Tuning an antibody Fv against a Brugia MIF4G domain-containing protein

The target was a MIF4G domain-containing protein from Brugia, possibly just one domain of it. The site was a mostly helical surface toward the N-terminal end of the sequence, mixing polar and hydrophobic side chains.

Target sequence: MLSLMNQINASVKGGLFNAQLANQIFVLCQQLKFSGQLLEQSHKNELNRVFVSLRQACCRDNGQLGTPCRLKMMELVELRAMGWRPSLAHTQYYLNRPEQQQQQIGIF

Starting Fv: VH: EVQLVESGGGLVQPGGSLRLSCAASGFTFSANQMHWVRQAPGKGLEWVASIYPGVSLTYYADSVKGRFTISADTSKNTAYLQMNSLRAEDTAVYYCARAQGLLGLDYWGQGTLVTVSS VL: DIQMTQSPSSLSASVGDRVTITCRASQSIGGGLAWYQQKPGKAPKLLIYSASRLQSGVPSRFSGSRSGTDFTLTISSLQPEDFATYYCQQLLSDYATFGQGTKVEIK

Modelled complex:
């Protein structure tokens, strides 16, 4: 997981907003839904770095990552702010997005 | 229902090669991490390798690094372990397993036996 | 590499006993530890994840705890079906390391 975060950080720093970065973000989102609280305790600095990169990607991307990836970044930022314990409203909001349902089929 | 089915085990001579397969179903394969874990007869569990199939990111135990290659085909929901330069100490039951994040290996296959002997 | 040292290597206990198995990490892993049960001829089964979280379908007599780099699996009242070998595992990094196992034998 730390290597994945480092790859995301490098891609964002280099301005490489492509399908590979989108896939890395989707995998990271799924992994942190399970492990974010654990990493908050053990690797907070690494987690802070990748969340800086996620915020920068949201600001600098011109649609190349696509709406499903942007929704995943938003979901992840909000989940971390909630202490990795999603409310019912947070869960329902992101489960009912068509782009997120399409992404769960696929390989990007 | 989550299922993992290993195949490809068998008898092979030292220095030989073998390819194991792990066919996965019942979950989003590209969003999860897949592991190979082996157990020599009468011995404990030894982690061998893992992969994030969605991004082809791989990790290896030192004991197999340079000899084994883990890979995945997300279109077939299948992970692979290519084992080259096999040694007698590679004799084991090989399990594939799924992890969700860092929470542990929650689903395991039934294993496939690899025997390396002359 | 993170090494996991498990103790004891074996133990014998009676039905109804409280059983404690210890696993020590060679460096900090936070709560990134899982416990497994394995019966002869079977694949391992996940019991505990994140040091103390009970996996679905696992009896409540199983519990896990952490003190620093020391982790404990407890069986509060040993049952006949708990005869097995138990393993700890860390997954904190991008690799996984198992303890050497603890065989629990029923007297």
């Amino acid at each position: 997981m730390l290597s994945l975060m480092n790859q995301i950080n490098a891609s964002v720093k280099g301005g490489l907003f492509n399908a590979q970065l989108a896939n890395q973000i989707f995998v990271l989102c799924q992994q942190l839904k399970f492990s974010g609280q654990l990493l908050e305790q053990s690797h907070k600095n690494e987690l802070n770095r990748v969340f800086v990169s996620l915020r920068q990607a949201c600001c600098r991307d011109n649609g190349q990552l696509g709406t499903p990836c942007r929704l995943k970044m938003m979901e992840l930022v909000e989940l971390r702010a909630m202490g990795w314990r999603p409310s019912l409203a947070h869960t329902q909001y992101y489960l009912n997005r068509p782009e997120q349902q399409q992404q769960q089929i696929g390989i990007f | 229902e989550v299922q993992l089915v290993e195949s490809g085990g068998g008898l092979v001579q030292p220095g030989g090669s073998l390819r194991l397969s792990c066919a996965a179903s019942g979950f989003t394969f590209s969003a999860n991490q897949m592991h190979w874990v082996r157990q020599a007869p009468g011995k404990g569990l030894e982690w061998v390798a893992s992969i994030y199939p969605g991004v082809s990111l791989t990790y290896y135990a030192d004991s197999v690094k340079g000899r084994f290659t883990i890979s995945a085909d997300t279109s077939k929901n299948t992970a692979y372990l290519q084992m080259n330069s096999l040694r007698a100490e590679d004799t084991a039951v090989y399990y594939c397993a799924r992890a969700q994040g860092l929470l542990g290996l929650d689903y395991w296959g039934q294993g496939t036996l690899v025997t390396v002997s002359s | 590499d993170i090494q996991m040292t498990q103790s004891p290597s074996s133990l014998s206990a009676s039905v109804g006993d409280r059983v404690t198995i210890t696993c020590r990490a060679s460096q900090s892993i936070g709560g990134g530890l899982a416990w497994y049960q394995q019966k002869p001829g079977k694949a391992p089964k996940l019991l505990i994840y994140s040091a103390s979280r009970l996996q679905s379908g696992v009896p409540s007599r199983f519990s896990g705890s952490r003190s620093g780099t020391d982790f404990t699996l407890t069986i509060s009242s040993l049952q006949p079906e708990d005869f097995a070998t138990y393993y700890c595992q860390q997954l904190l990094s991008d690799y996984a390391t198992f303890g050497q196992g603890t065989k629990v034998e029923i007297k």

All structures and binding effects here were computed rather than measured, so they may be mistaken. H: and L: mark the binder's heavy and light chains, and unprefixed residues belong to the target. Numbering runs sequentially along each chain, not by an antibody scheme. Each round was built on and compared with the template, meaning the best design up to then.

At the outset, H:Tyr52 and L:Asp94 hydrogen-bonded to the target's N-terminus, while H:Ala31 and H:Gly101 made backbone hydrogen bonds to Gln31. In CDR-H3, H:Leu102 lay among Met1, Ser35, Leu38 and Leu39, and H:Gln100 and H:Leu103 rested against Phe34.

1. Swapping in H:p.Leu57Arg, H:p.Tyr59Phe, H:p.Leu103Val and L:p.Gly31Glu was predicted to leave the Fv a much weaker binder. In CDR-H2, H:Leu57 had touched Ser3 and Leu4, and H:Tyr59 had touched Ser3. The variant had no reliable pose, so neither the new charges nor the shorter side chain facing Phe34 could be singled out. The template stayed.

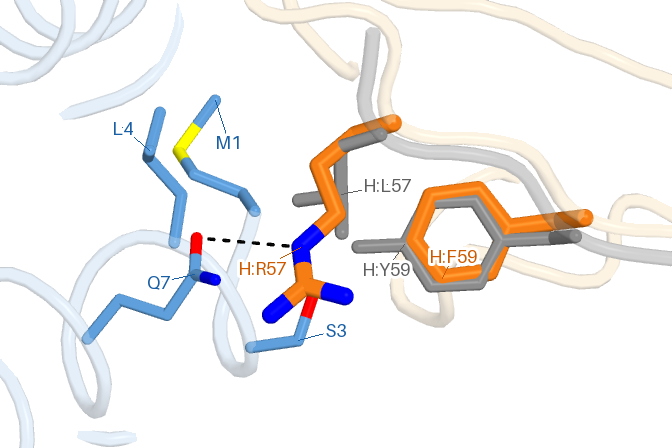
H:p.Leu57Arg and H:p.Tyr59Phe near Met1, Ser3, Leu4 and Gln7, with old side chains gray, new ones orange and target residues blue. Each close-up shows one of several predicted models, with close polar atoms joined by dashes; the discussion ignores those that don't recur across predictions.

2. Applied to this binder, H:p.Tyr52Phe, H:p.Gly54Ala and H:p.Leu102Arg were predicted to be strongly detrimental, and were dropped. The model could not place the variant with confidence. Phenylalanine lacks the hydroxyl that H:Tyr52 offered the Met1 backbone, and arginine brought a charge to the largely hydrophobic surroundings of H:Leu102. Either might have been costly.

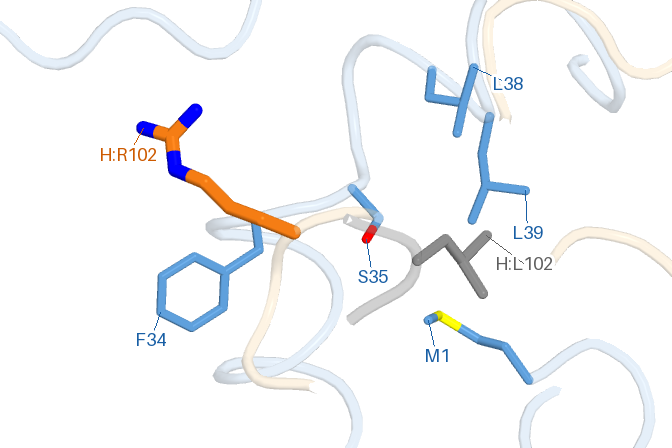
H:p.Leu102Arg, overlaid on the template's pose, with Met1, Ser35, Leu38 and Leu39.

3. Following H:p.Ala31Leu, H:p.Leu57Ser and L:p.Gly32Val, predicted binding was enhanced, and this became the template. In CDR-H1, H:Leu31 kept alanine's contacts with Gln30 and Gln31 and also reached Phe26 and Val27. L:Val32 sat against Leu38, which glycine had only grazed. H:Ser57 traded packing for a hydrogen bond to Gln7, and the H:Val55 backbone gained one to Gln20. Fuller hydrophobic coverage plausibly helped offset the loss of L:Asp94's bonds to Met1 and Leu2 and L:Leu92's contact with Ser42, though no mutation was isolated.

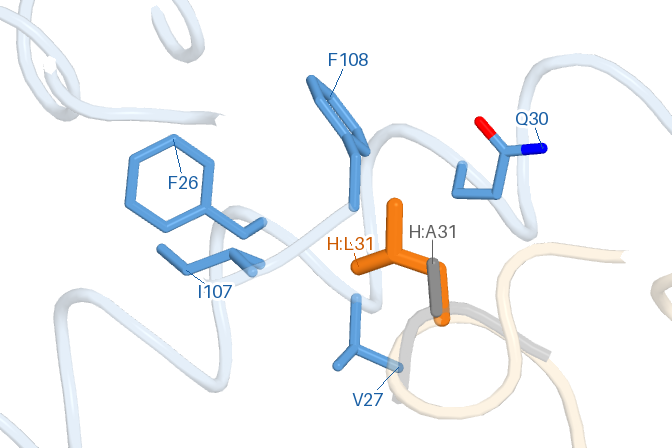
H:p.Ala31Leu beside Phe26, Val27 and Gln30.

4. Introducing H:p.Gln33Leu, H:p.Leu102Phe, H:p.Leu103Phe and L:p.Tyr95Pro gave a far poorer predicted binder, so the template stood. No dependable complex emerged. The two CDR-H3 leucines had fitted against Met1, Phe34, Ser35 and Leu39, where a pair of rings may have been too bulky. The proline could also have distorted CDR-L3.

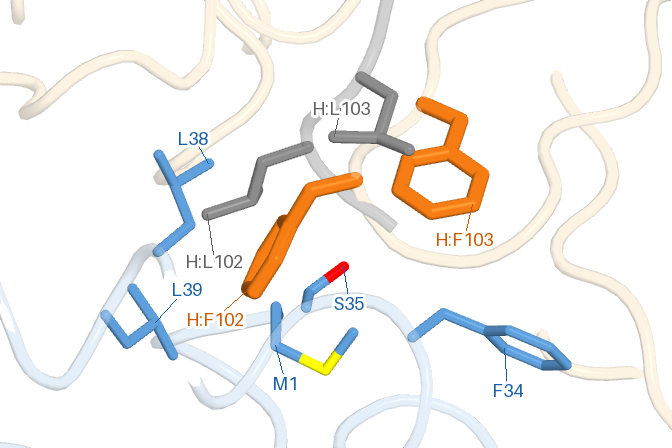
H:p.Leu102Phe and H:p.Leu103Phe with Met1, Phe34, Ser35, Leu38 and Leu39.

5. Together, H:p.Ser30Ala, H:p.Gln33Glu, H:p.Gln100Gly and L:p.Leu92Thr were predicted to be very harmful to binding, and were discarded. The binding mode became uncertain. Glycine removed a side chain from Phe34, and threonine offered less hydrocarbon than L:Leu92 had to Leu2 and His43, so lost packing was one possible cause.

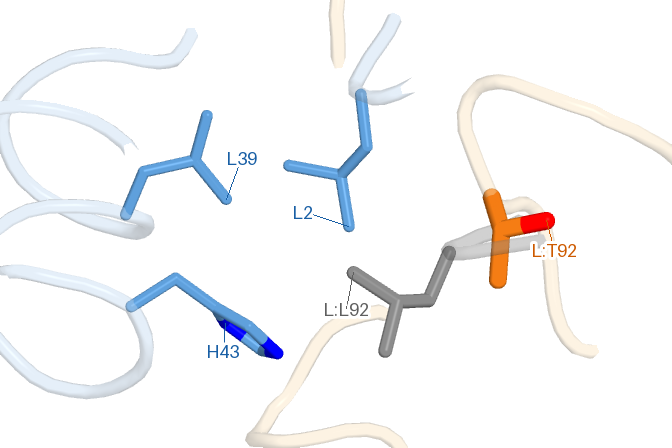
L:p.Leu92Thr, overlaid on the template's pose, with Leu2, Leu39 and His43.

6. After H:p.Tyr52Lys, H:p.Ser57Arg, H:p.Leu103Ile and L:p.Ser50Tyr, predicted binding was sharply reduced, and the template was kept. No trustworthy pose was found. Lysine took away the ring that had lain against Val27 and Gln31, and arginine replaced the small partner of Gln7. Those changes could not be separated from the altered shapes near Phe34 and Leu38.

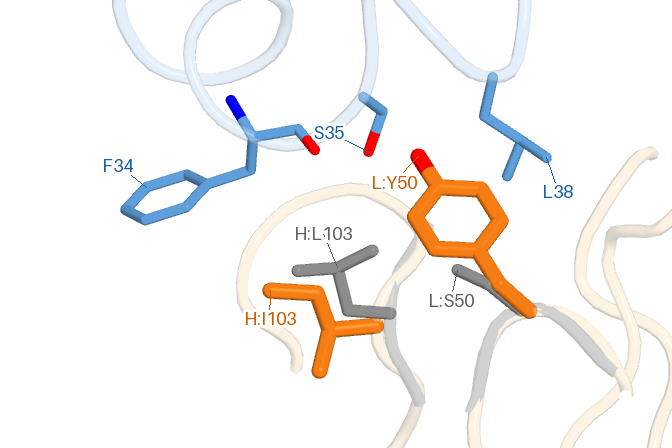
L:p.Ser50Tyr and H:p.Leu103Ile, overlaid on the template's pose, with Phe34, Ser35 and Leu38.

7. Substituting H:p.Val55Tyr, H:p.Ser57Asp and L:p.Leu92Ile made the Fv a much weaker predicted binder, and none was retained. H:Asp57 still bonded to Gln7, and L:Ile92 still met Leu2 and His43. H:Tyr55 left Asn23 and reached Leu4 and Val27, while H:Tyr52 lost Gln31 and H:Tyr59 lost Ser3. The larger ring may have unsettled its CDR-H2 neighbors.

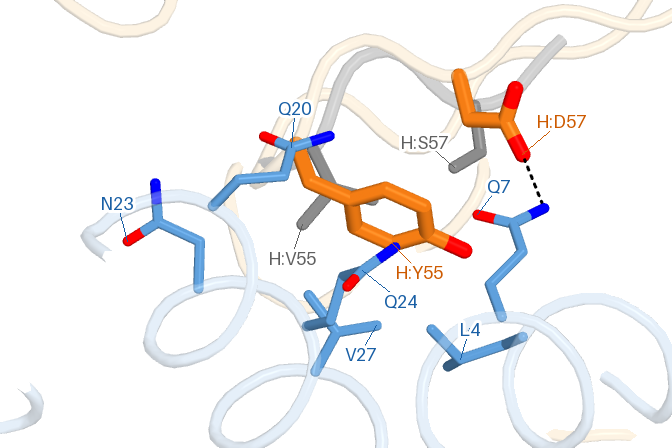
H:p.Val55Tyr and H:p.Ser57Asp with Leu4, Gln7, Asn23, Gln24 and Val27.

8. On this template, H:p.Leu31Asn, H:p.Asn32Tyr and H:p.Gly104Leu were predicted to be highly unfavorable, and were set aside. The variant could not be positioned reliably. Polar asparagine was probably a poor match for Phe26 and Val27, although the other two mutations also added bulk where there had been little or no target contact.

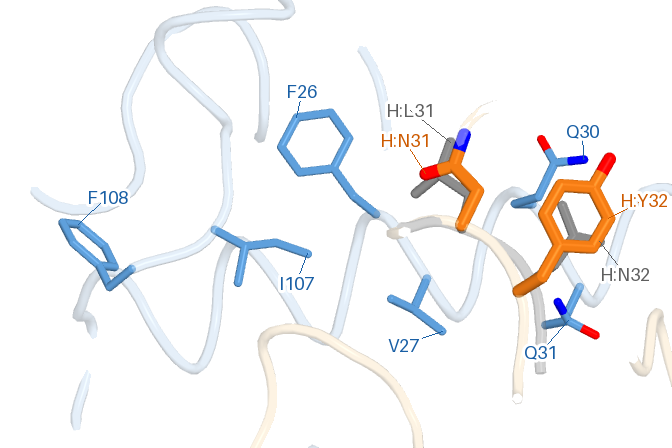
H:p.Leu31Asn and H:p.Asn32Tyr with Phe26, Val27, Gln30 and Gln31.

9. With H:p.Leu31Asn, H:p.Ser57Leu, H:p.Gln100Leu and L:p.Val32Met, predicted binding fell steeply, leaving the template in place. H:Asn31 only brushed Gln30 and Gln103, giving up leucine's packing and backbone bond. H:Leu57 touched Leu4 instead of bonding to Gln7, and the bond to Gln20 went too. H:Leu100 met Phe34 and Ile107, L:Met32 moved from Leu38 to Leu39, and L:Asp94 regained Met1, but these contacts apparently did not compensate.

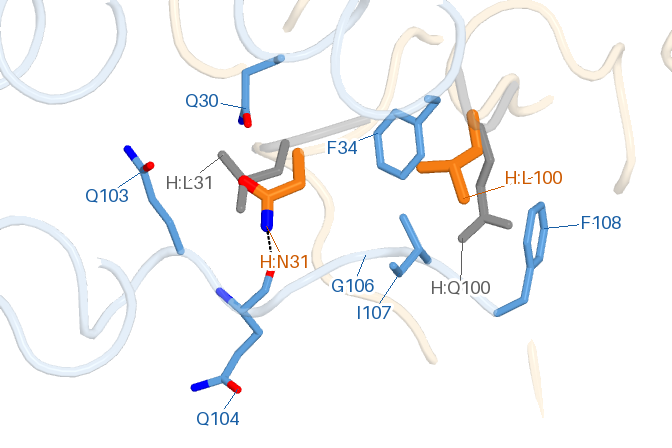
H:p.Leu31Asn and H:p.Gln100Leu with Gln30, Phe34, Gln103 and Ile107, the template overlaid on the variant's pose.

10. Swapping in H:p.Leu31Tyr, H:p.Tyr52Phe and H:p.Gly101Leu was expected to leave a far weaker binder, so the template remained. The Fv adopted a different pose. H:Tyr31 moved to Ala19, Gln20 and Asn23, H:Phe52 to Leu4, and H:Leu101 to Val27. These positions had held hydrogen bonds to Met1 and Gln31, and losing them may have cost the loops their alignment.

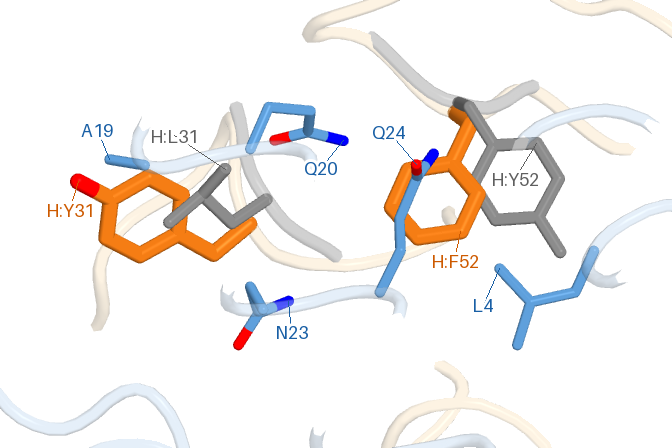
H:p.Leu31Tyr and H:p.Tyr52Phe with Leu4, Ala19, Gln20 and Asn23, the template overlaid on the variant's pose.

11. Applied together, H:p.Ser57His, H:p.Gln100Leu, H:p.Leu103Tyr and L:p.Gly31Ser were predicted to be severely detrimental, and were not kept. H:His57 held Gln7 and added Leu4, H:Leu100 stayed on Phe34, and H:Tyr103 added Leu38 and a bond to the Phe34 backbone. L:Asp94 also regained Met1. However, H:Val55 and H:Gly101 lost their bonds to Gln20 and Gln31. This mixed exchange did not clearly explain so large a drop.

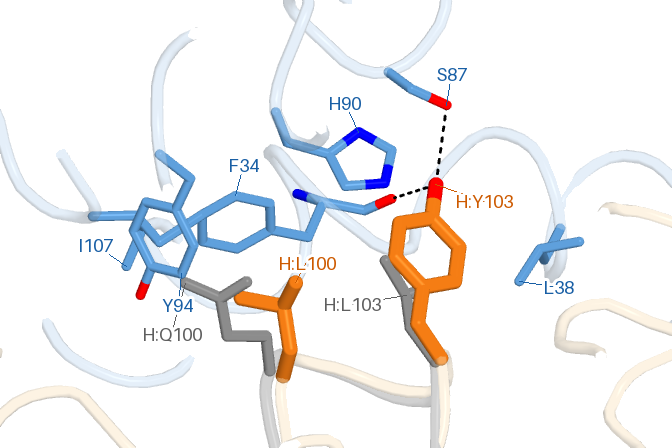
H:p.Leu103Tyr and H:p.Gln100Leu with Phe34 and Leu38, the template overlaid on the variant's pose.

12. Following H:p.Ser30Asn, H:p.Gln33Arg and L:p.Gly31Asn, predicted binding was essentially unaltered, and the template was retained. Both heavy-chain positions remained marginal contacts. L:Asn31 gained a hydrogen bond to Gln41, while those to Gln7 and Gln20 disappeared. That suggested these outer polar contacts were exchangeable.

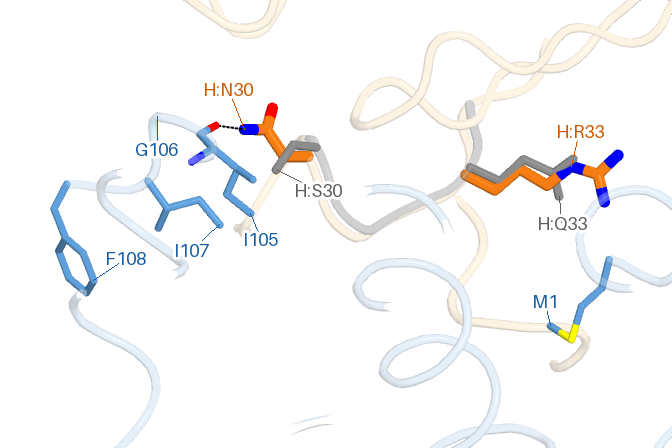
H:p.Ser30Asn and H:p.Gln33Arg with Met1, Ile107 and Phe108.

13. Introducing H:p.Thr28Met, H:p.Ser30Trp, H:p.Leu31Tyr and H:p.Gly101Tyr yielded a much poorer predicted binder, which was dropped. H:Trp30 covered Asn23, Phe26 and Val27, H:Tyr31 gave up Val27, and H:Tyr101 lay against Gln30, Gln31 and Phe34. The pose shifted, H:Gln100 and H:Leu103 both came off Phe34, and the Gln7 bond broke. The new rings seemed to displace existing contacts.

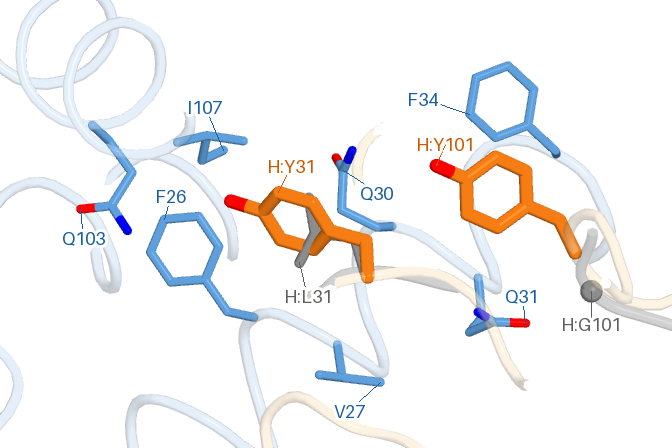
H:p.Leu31Tyr and H:p.Gly101Tyr with Phe26, Val27, Gln30, Gln31 and Phe34.

14. In combination, H:p.Tyr52Ser, H:p.Leu102Ile and L:p.Asp94Pro were predicted to be very damaging, so the template carried on. The model settled on no credible arrangement. All three original residues had touched Met1 or Ser3. Serine lacks tyrosine's reach, isoleucine branches closer to the backbone, and proline has no polar side chain, so the hold on the N-terminus was probably compromised.

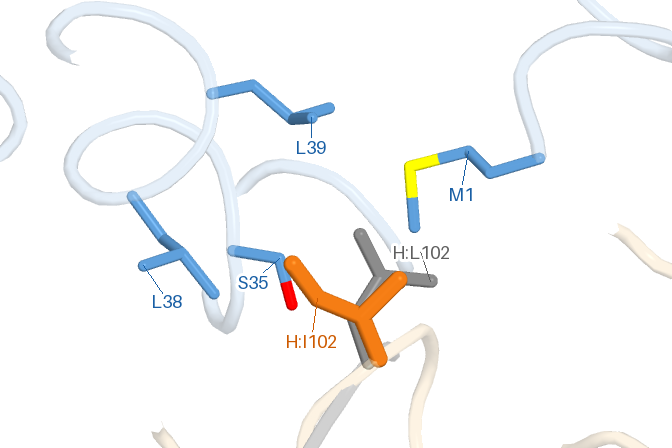
H:p.Leu102Ile, overlaid on the template's pose, with Met1, Ser35, Leu38 and Leu39.

15. After H:p.Leu31Phe, H:p.Leu103Phe and L:p.Asp94Glu, predicted binding was greatly reduced, and the template held. H:Phe31 exchanged Val27 for Gln104, and H:Phe103 stayed on Phe34. The longer L:Glu94 bonded along the backbone from Met1 to Leu4, and H:Tyr52 gained Leu4. Apart from the loss of Val27, the contacts offered little explanation.

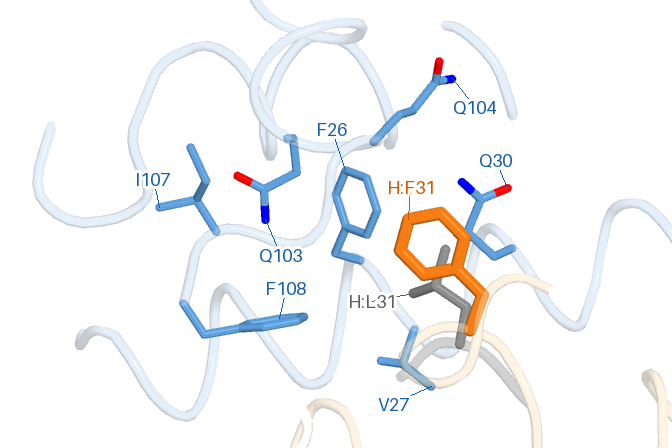
H:p.Leu31Phe with Phe26, Val27, Gln30 and Gln104.

16. Swapping in H:p.Ser56Gly, H:p.Gln100Leu, H:p.Leu105Phe and L:p.Tyr95Thr was predicted to make the Fv a stronger binder, and it became the template. The pose shifted. Only H:Leu100 steadily touched the target, giving Phe34 a nonpolar partner in place of glutamine. That pairing made chemical sense, but it had also appeared in rounds 9 and 11, so it could not take the credit. The other mutations may have acted indirectly, through loop shape.

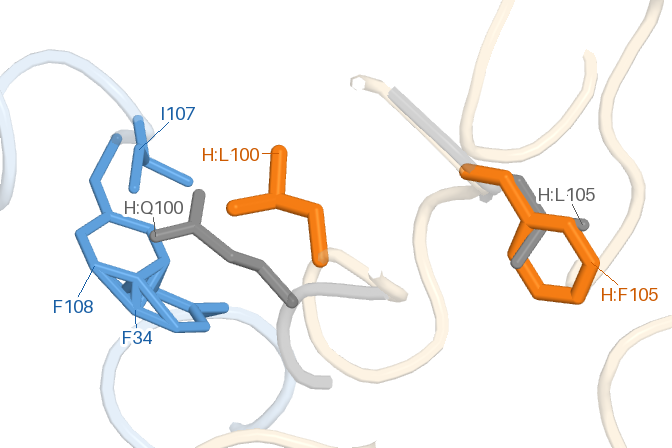
H:p.Gln100Leu and H:p.Leu105Phe with Phe34, Ile107 and Phe108, the preceding template overlaid on the variant's pose.

The best design combined the mutations from rounds 3 and 16. It was predicted to bind far better than the starting Fv, with a confidently modelled interface.

Final Fv: VH: EVQLVESGGGLVQPGGSLRLSCAASGFTFSLNQMHWVRQAPGKGLEWVASIYPGVGSTYYADSVKGRFTISADTSKNTAYLQMNSLRAEDTAVYYCARALGLLGFDYWGQGTLVTVSS VL: DIQMTQSPSSLSASVGDRVTITCRASQSIGGVLAWYQQKPGKAPKLLIYSASRLQSGVPSRFSGSRSGTDFTLTISSLQPEDFATYYCQQLLSDTATFGQGTKVEIK

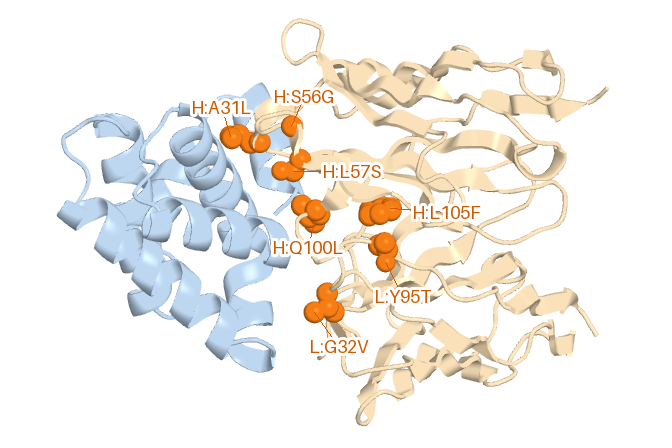
The whole final complex, with the target pale blue, the binder pale orange and side chains that differ from the start as orange spheres.

For this target, the predictions favored medium-sized aliphatic side chains on the hydrophobic patches. These were H:Leu31 on Phe26 and Val27, H:Leu100 and H:Leu103 on Phe34, H:Leu102 among Met1, Ser35 and Leu39, L:Val32 on Leu38, and L:Leu92 by Leu2 and His43. H:Val55 covered Asn23 and Gln24, and H:Tyr59 touched Ser3.

The favored polar contacts were H:Tyr52 to the Met1 backbone, L:Asp94 to Ser3, and backbone bonds from H:Leu31, H:Val55 and H:Leu102 to Gln31, Gln20 and Ser35, respectively. Small residues, H:Ser57 and H:Gly101, stayed in the best design, although their hydrogen bonds were no longer among its contacts.

The predictions disfavored designs that replaced H:Tyr52 or H:Leu102, put asparagine at H:31, or placed aromatic rings at H:31, H:55, H:101 or H:103. Since mutations always came in groups, these were trends rather than single-residue rules. Extra contacts alone were a poor guide, as several variants gained them and still had much weaker predicted binding.